An aspartate lying on a strand, its charge surrounded by leucine and tyrosine side chains, marks this site on a bacterial PilZ domain-containing protein. The binder is a helical miniprotein of 67 residues. All structures and binding outcomes here come from prediction, and none has been measured.

Target sequence: MTEERRREIRPESLNLLDYLVVDKEGKQGEYSMGRTINVSEGGVLIETHLPLALGQQVMLTMGLKDELVDVMGRVVHTKTVAERHQSGIEFFHVAQYDKKAISHYVKAFHKLYPETRNQPLY

Starting binder: MSEKEERASLIKLLISYVDALPYPEDKEEFAYEVILLKSEGEAENIEDLREKAREIFESVKAEDDAR

Predicted structure:
């Protein structure tokens, strides 16, 4: 598979989100909006109009179909294309309810689009 | 209402707007414009985001109706 396997956007995967940058003590910083590019069990690739930095921690609220998921994540890679910022977010401290919701969404998505099951998502 | 509940309510509202737009390109335009609201300083709080998102939705919808 080529680089194309990682950047496909599916209409059914247009998931809006917000994020809140937090420091290690939980002090709140920048609040803004974004969208998913892809979602996996362990993380998410998001697109934003404000840049995120490697190592930043974020509190995400994501709409996965008709479920809302709250997760903490850490920025593990970034890419900027034409003033759009893509950030790979690795989840951590995920409550059991949120883990189940994410897993359910990911399994359902791969059932609809089997070609995506083995692609790196973030 | 708590901030967490306000954020959840906002995201649910935005989902409903996306679902109400029939064409994929309109869904993308709506999402793009809403995401820009914070980066351009157009919205200061969640209530502003709700109001501006409605305006964007109605603008995109009006373009559909002109088709």
């Amino acid at each position: 598979m080529t680089e194309e396997r990682r950047r496909e956007i599916r209409p059914e995967s247009l998931n809006l989100l917000d994020y809140l940058v937090v420091d290690k003590e939980g002090k709140q910083g920048e609040y803004s909006m974004g969208r998913t590019i892809n979602v996996s069990e362990g993380g998410v690739l998001i697109e934003t109009h404000l840049p995120l930095a490697l190592g930043q921690q974020v509190m995400l609220t994501m709409g996965l179909k008709d479920e809302l998921v709250d997760v903490m994540g850490r920025v593990v890679h970034t890419k900027t294309v034409a003033e759009r910022h893509q950030s790979g977010i690795e989840f951590f401290h995920v409550a059991q309810y949120d883990k189940k919701a994410i897993s359910h969404y990911v399994k359902a998505f791969h059932k609809l689009y089997p070609e995506t099951r083995n692609q790196p998502l973030y | 209402m708590s901030e967490k509940e306000e954020r959840a309510s906002l995201i649910k509202l935005l989902i409903s707007y996306v679902d109400a737009l029939p064409y994929p390109e309109d869904k993308e335009e709506f999402a793009y414009e809403v995401i820009l609201l914070k980066s351009e300083g157009e919205a200061e709080n969640i209530e502003d985001l709700r109001e501006k998102a409605r305006e964007i939705f109605e603008s995109v919808k009006a373009e559909d109706d002109a088709r």

That aspartate, target Asp18, initially pairs with binder Arg7. The binder's first helix also covers target Leu16, Leu17 and Leu68, while its second lies against target Met33, Arg35 and His49. Each candidate is compared with the parent sequence, the best design up to that point.

## Candidate 1

Problem: What does Ile11Val, in helix 1, do to the binder?

Solution: It brings a predicted gain. One carbon shorter, valine keeps target Asp18 and Leu68 and trades Leu17 for Thr61. Binder Val18 also reaches target Leu16, so the smaller side chain may let the helix settle better. Val11 is carried forward.

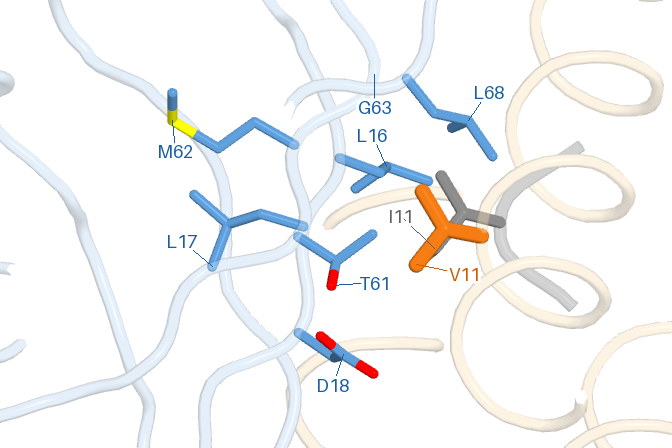
Ile11Val, with the old side chain gray, the new one orange, and target residues including Asp18, Thr61 and Leu68 blue. Each close-up shows one of several predicted models, with close polar atoms joined by dashes; the text counts only contacts that most of the models share.

## Candidate 2

Problem: How does Leu14Tyr, a turn further along, fare?

Solution: The modelled interface deteriorates sharply. Tyrosine retains leucine's contact with target Leu16 and adds Met33, but binder Val18 leaves target Leu16 and binder Ile46 leaves target Tyr31. The larger ring probably disturbs the surrounding fit.

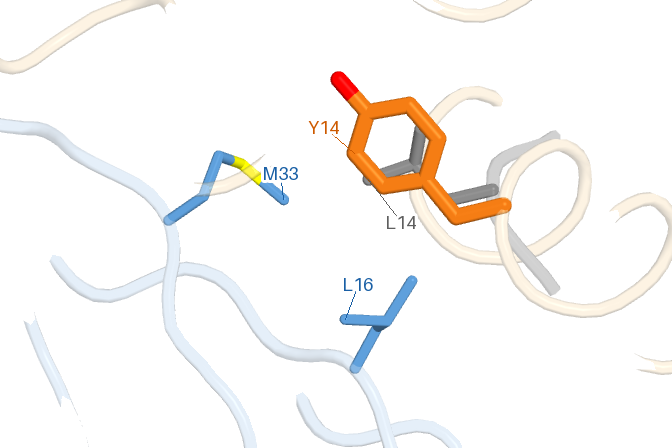
Leu14Tyr beside target Leu16 and Met33.

## Candidate 3

Problem: What follows from Glu3Leu/Ala8Arg/Tyr32Asp, spanning helices 1 and 2?

Solution: The set is favored by the calculation. Where alanine only grazed the target, binder Arg8 lies against target Leu68 and forms a salt bridge with Asp70. Binder Asp32 replaces tyrosine's packing against target Arg84 with salt bridges to Arg84 and Arg35, despite the like charge of target Glu47 nearby. Position 3 stays peripheral. The new charge pairs plausibly help, though no substitution is isolated. All three are kept.

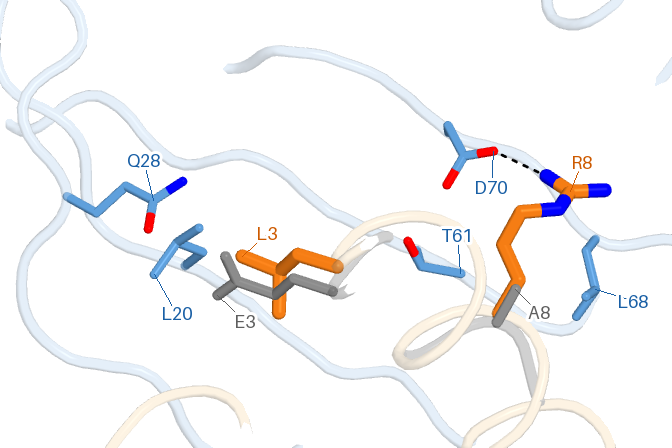
Ala8Arg and Glu3Leu with target Leu20, Gln28, Leu68 and Asp70.

## Candidate 4

Problem: How does Arg7Asn/Ile35Gln/Glu42Asn compare with the parent sequence?

Solution: It gives a large predicted loss. Binder Asn7 still touches target Asp18, but lacks arginine's salt bridge to it and its hydrogen bonds to target Thr61 and the Met59 backbone. In helix 2, Gln35 puts a polar group against target Met33 and Gly34. Loop position 42 makes no lasting contact either way. The first two changes are the likelier causes.

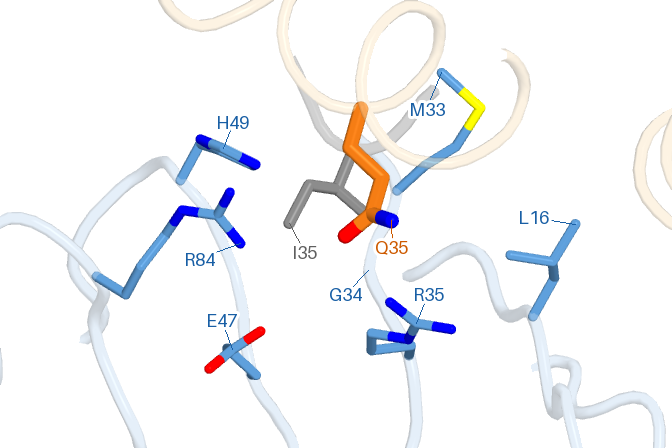
Ile35Gln among target Met33, Gly34, His49 and Arg84.

## Candidate 5

Problem: What is the effect of Ile46Leu, in helix 3?

Solution: The prediction hardly moves. Both isomers rest against target Tyr31, which seems to accept either branching pattern. Ile46 stays.

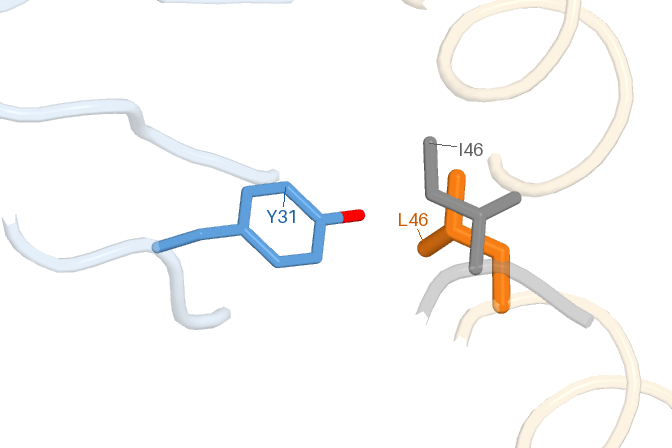
Ile46Leu next to target Tyr31.

## Candidate 6

Problem: Leu37Lys/Glu42Arg adds positive charge to helix 2 and the following loop. What happens?

Solution: The calculation is about neutral. Binder Leu37 only brushed target Met33, and neither new side chain holds a contact, so the charges probably face solvent. The parent sequence stands.

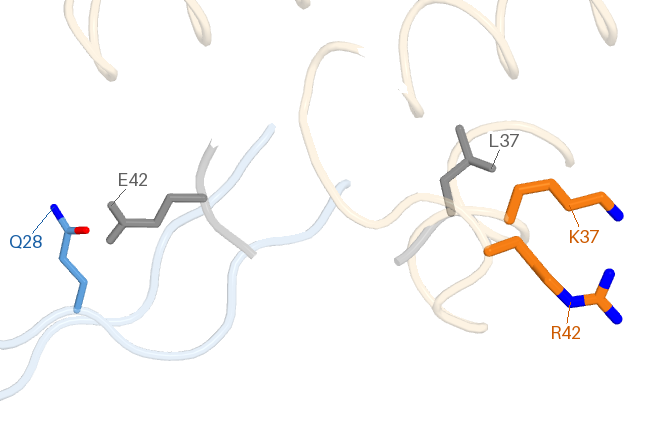
Leu37Lys and Glu42Arg with target Gln28.

## Candidate 7

Problem: What does Arg8Leu do in helix 1?

Solution: It is expected to reduce affinity. Leucine meets target Thr61 and Leu68 but cannot form arginine's salt bridge with Asp70. Binder Lys4 takes up that pairing, apparently without making up the difference, which suggests that the charge is useful at position 8 itself.

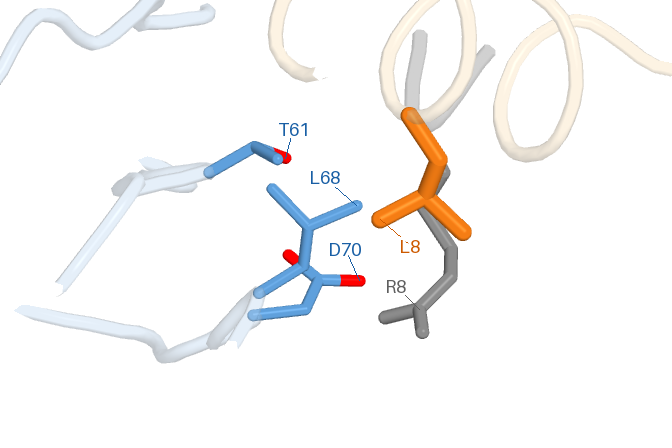
Arg8Leu near target Thr61, Leu68 and Asp70.

## Candidate 8

Problem: How does the design respond to Arg7Trp?

Solution: The substitution is strongly disfavored by the calculation. Tryptophan keeps contact with target Tyr31 but gives up the salt bridge to Asp18 and the hydrogen bonds to Met59 and Thr61, and the binder shifts position. Aromatic packing alone seems a poor substitute for that polar network.

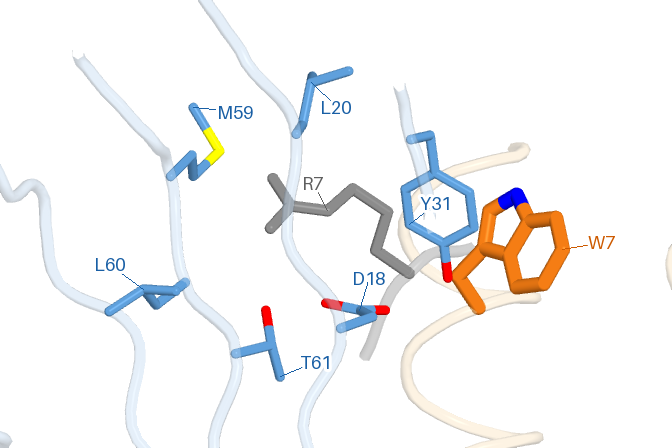
Arg7Trp with target Asp18, Tyr31, Met59 and Thr61.

## Candidate 9

Problem: What comes of Arg7Trp/Ile15Gln/Leu37Thr?

Solution: Predicted binding is about level with the parent sequence, which is retained. Binder Trp7 again loses the polar network, and the binder again moves. However, where Ile15 met only target Gly63, Gln15 also touches target Asn15 and hydrogen-bonds to the backbone of target Leu14 and Leu16. Since binder Thr37 has no stable contact, these bonds are the likelier compensation.

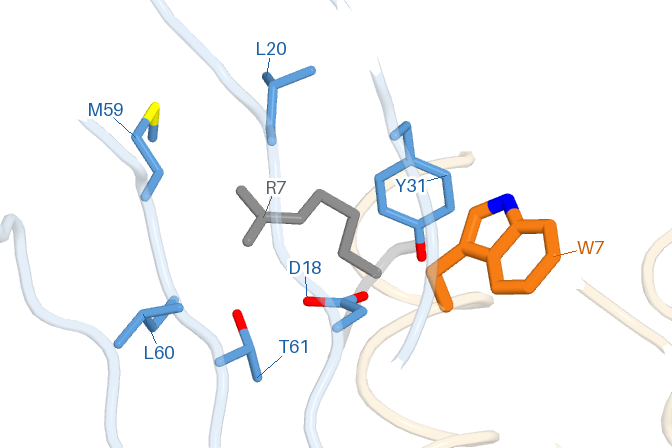
Arg7Trp shown against target Asp18, Leu20, Tyr31 and Thr61.

## Candidate 10

Problem: What does Lys38Ala, in helix 2, bring?

Solution: The modelled interface improves. Lysine merely skimmed target Tyr31 and Ser32, whereas alanine sits against Ser32 and Met33. Binder Leu14 also gains target Met33, and binder Ile35 gains target Leu16. Removing a long, charged side chain may allow a closer approach. Ala38 joins the parent sequence.

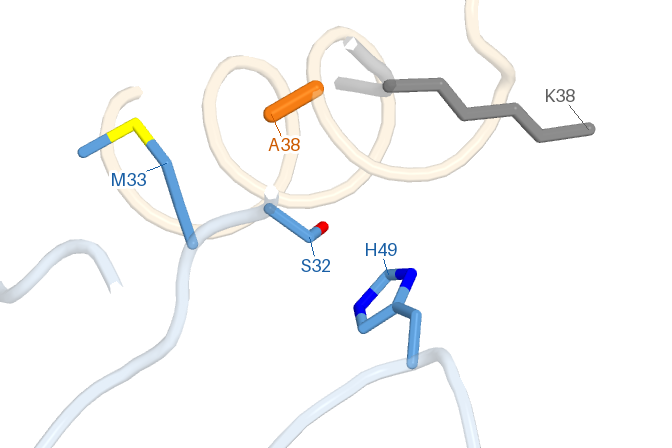
Lys38Ala beside target Ser32, Met33 and His49.

## Candidate 11

Problem: How does Ile15Asn/Ser39Gly, across helices 1 and 2, fare?

Solution: The pair is computed to be favorable. Binder Asn15 exchanges contact with target Gly63 for contact with Leu16, including a hydrogen bond to its backbone. Gly39 loosens serine's contact with target Leu50. The echo of Gln15 suggests that an amide suits this exposed backbone, though the glycine may contribute too. Both are carried forward.

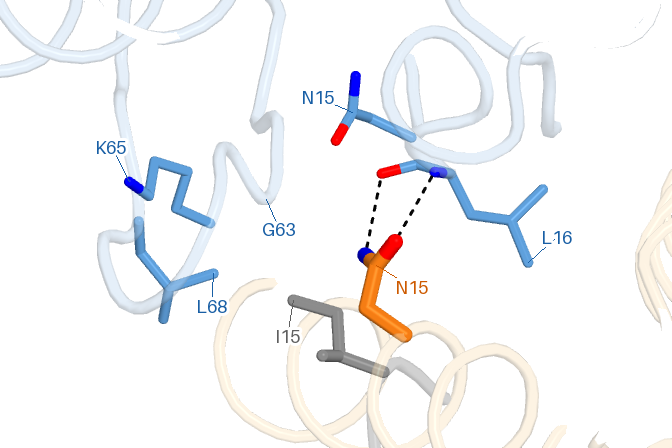
Ile15Asn with target Asn15, Leu16 and Gly63.

## Candidate 12

Problem: What results from Leu3Glu/Arg8Phe/Ala38Val?

Solution: The result is a predicted loss. Binder Phe8 covers target Thr61, Leu68 and Asp70 but forms no salt bridge, and Glu3 has no lasting partner. Val38 extends from target Met33 to Tyr31 and Ser32. Lost charge pairing or added bulk could be responsible, and wider contact evidently guarantees nothing.

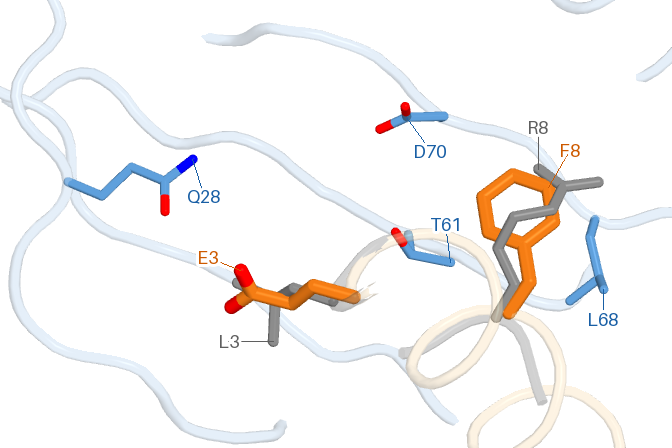
Arg8Phe and Leu3Glu with target Gln28, Thr61, Leu68 and Asp70.

## Candidate 13

Problem: What is the effect of Arg7Pro?

Solution: It is computed to be unfavorable. Proline touches target Tyr31 but loses arginine's bonds to Asp18, Met59 and Thr61. Those losses probably explain the outcome, and proline, lacking a backbone amide hydrogen, may also strain helix 1.

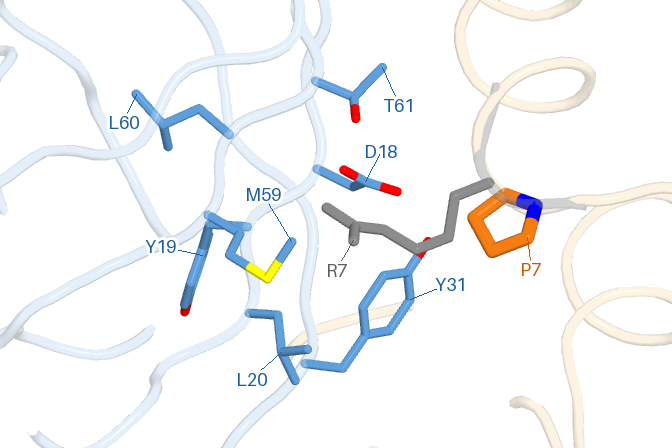
Arg7Pro near target Asp18, Tyr31, Met59 and Thr61.

## Candidate 14

Problem: What does Pro24Leu/Asp26Phe/Arg50Ala, in helices 2 and 3, do?

Solution: The modelled interface is about as good as before. Binder Leu24 meets target Ile9 and Pro11 just as proline did, while positions 26 and 50 remain out of regular contact. None is adopted.

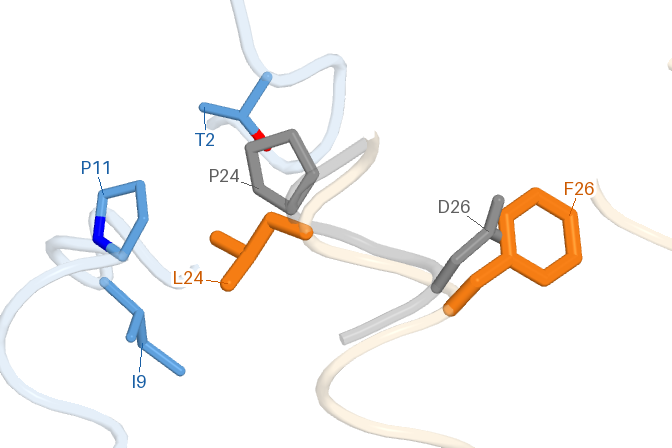
Pro24Leu and Asp26Phe with target Thr2, Ile9 and Pro11.

## Candidate 15

Problem: How does Leu36Lys, in helix 2, compare?

Solution: Expected affinity is essentially unchanged. Leucine leans on target His49 and lysine only grazes it, so this contact seems to matter little. Leu36 remains.

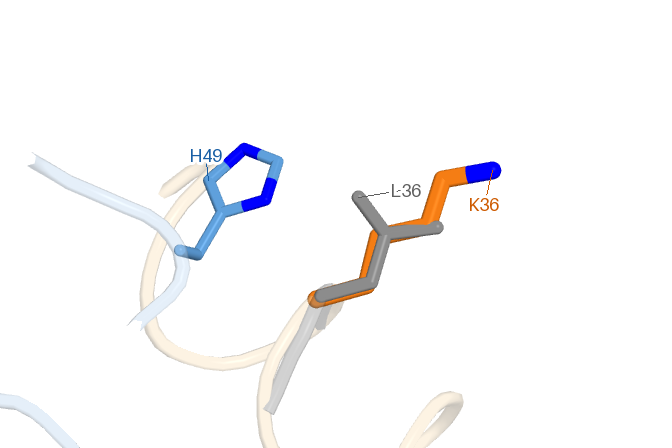
Leu36Lys beside target His49.

## Candidate 16

Problem: What follows from Arg7Val/Arg8Lys/Ile46Leu?

Solution: The modelled interface deteriorates. Binder Lys8 preserves the salt bridge to target Asp70, and Leu46, neutral earlier, still meets target Tyr31. Val7 reaches only target Thr61, making the loss of arginine's network the most probable cause.

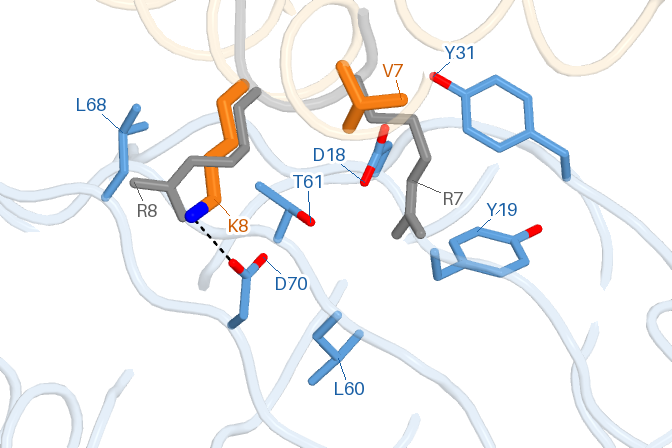
Arg7Val and Arg8Lys with target Asp18, Tyr31, Thr61 and Asp70.

## Candidate 17

Problem: How does the design respond to Leu3Ala/Ala31Arg/Asp32Gly?

Solution: The combination is expected to reduce affinity. In helix 2, Arg31 keeps target Leu14 and adds Leu16, but brings positive charge close to target Arg35. Gly32 forfeits the salt bridge with target Arg84, and Ala3 loses only a marginal contact. Repulsion, the missing charge pair and a more flexible helix could each contribute.

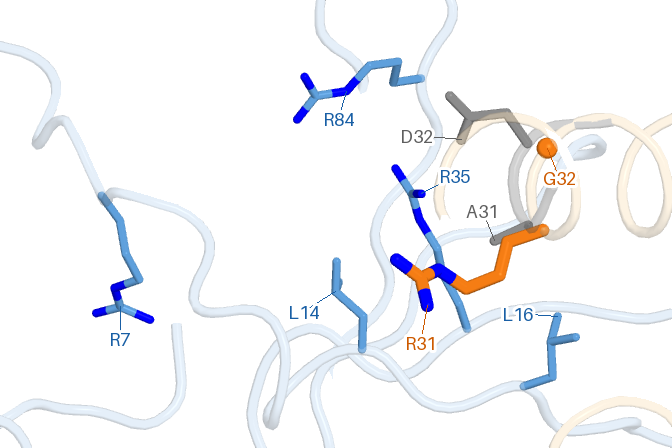
Ala31Arg and Asp32Gly among target Leu14, Leu16, Arg35 and Arg84.

## The resulting design

The best design is candidate 11, carrying Glu3Leu/Ala8Arg/Ile11Val/Ile15Asn/Tyr32Asp/Lys38Ala/Ser39Gly, a large predicted gain over the start.

Final binder: MSLKEERRSLVKLLNSYVDALPYPEDKEEFADEVILLAGEGEAENIEDLREKAREIFESVKAEDDAR

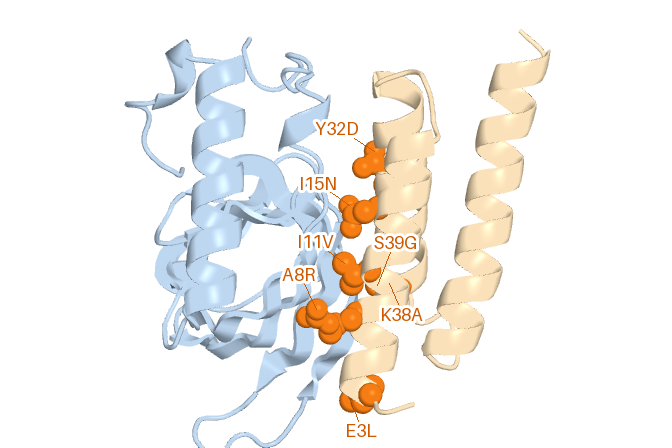
The final complex, with the target pale blue, the binder pale orange and side chains that differ from the start as orange spheres.

On helix 1, the predictions favor arginine at position 7, bonded to target Asp18, Thr61 and the Met59 backbone, and a positive side chain at 8 facing target Asp70. They prefer compact aliphatic residues next along the helix, valine at 11 and leucine at 14. An amide at 15 that bonds to the target Leu16 backbone also appears useful, although it was never tested alone.

On helix 2, the favored design has alanine at 38 against target Met33. With less direct support, it keeps a small residue at 31, aspartate at 32 facing target Arg84, and a hydrophobic isoleucine at 35. Binder positions 24, 26, 36, 37, 42, 46 and 50 appear more tolerant.

The calculations argue against replacing binder Arg7 without compensation elsewhere, removing the charge at 8, or placing tyrosine at 14, and more tentatively against a positive charge beside target Arg35.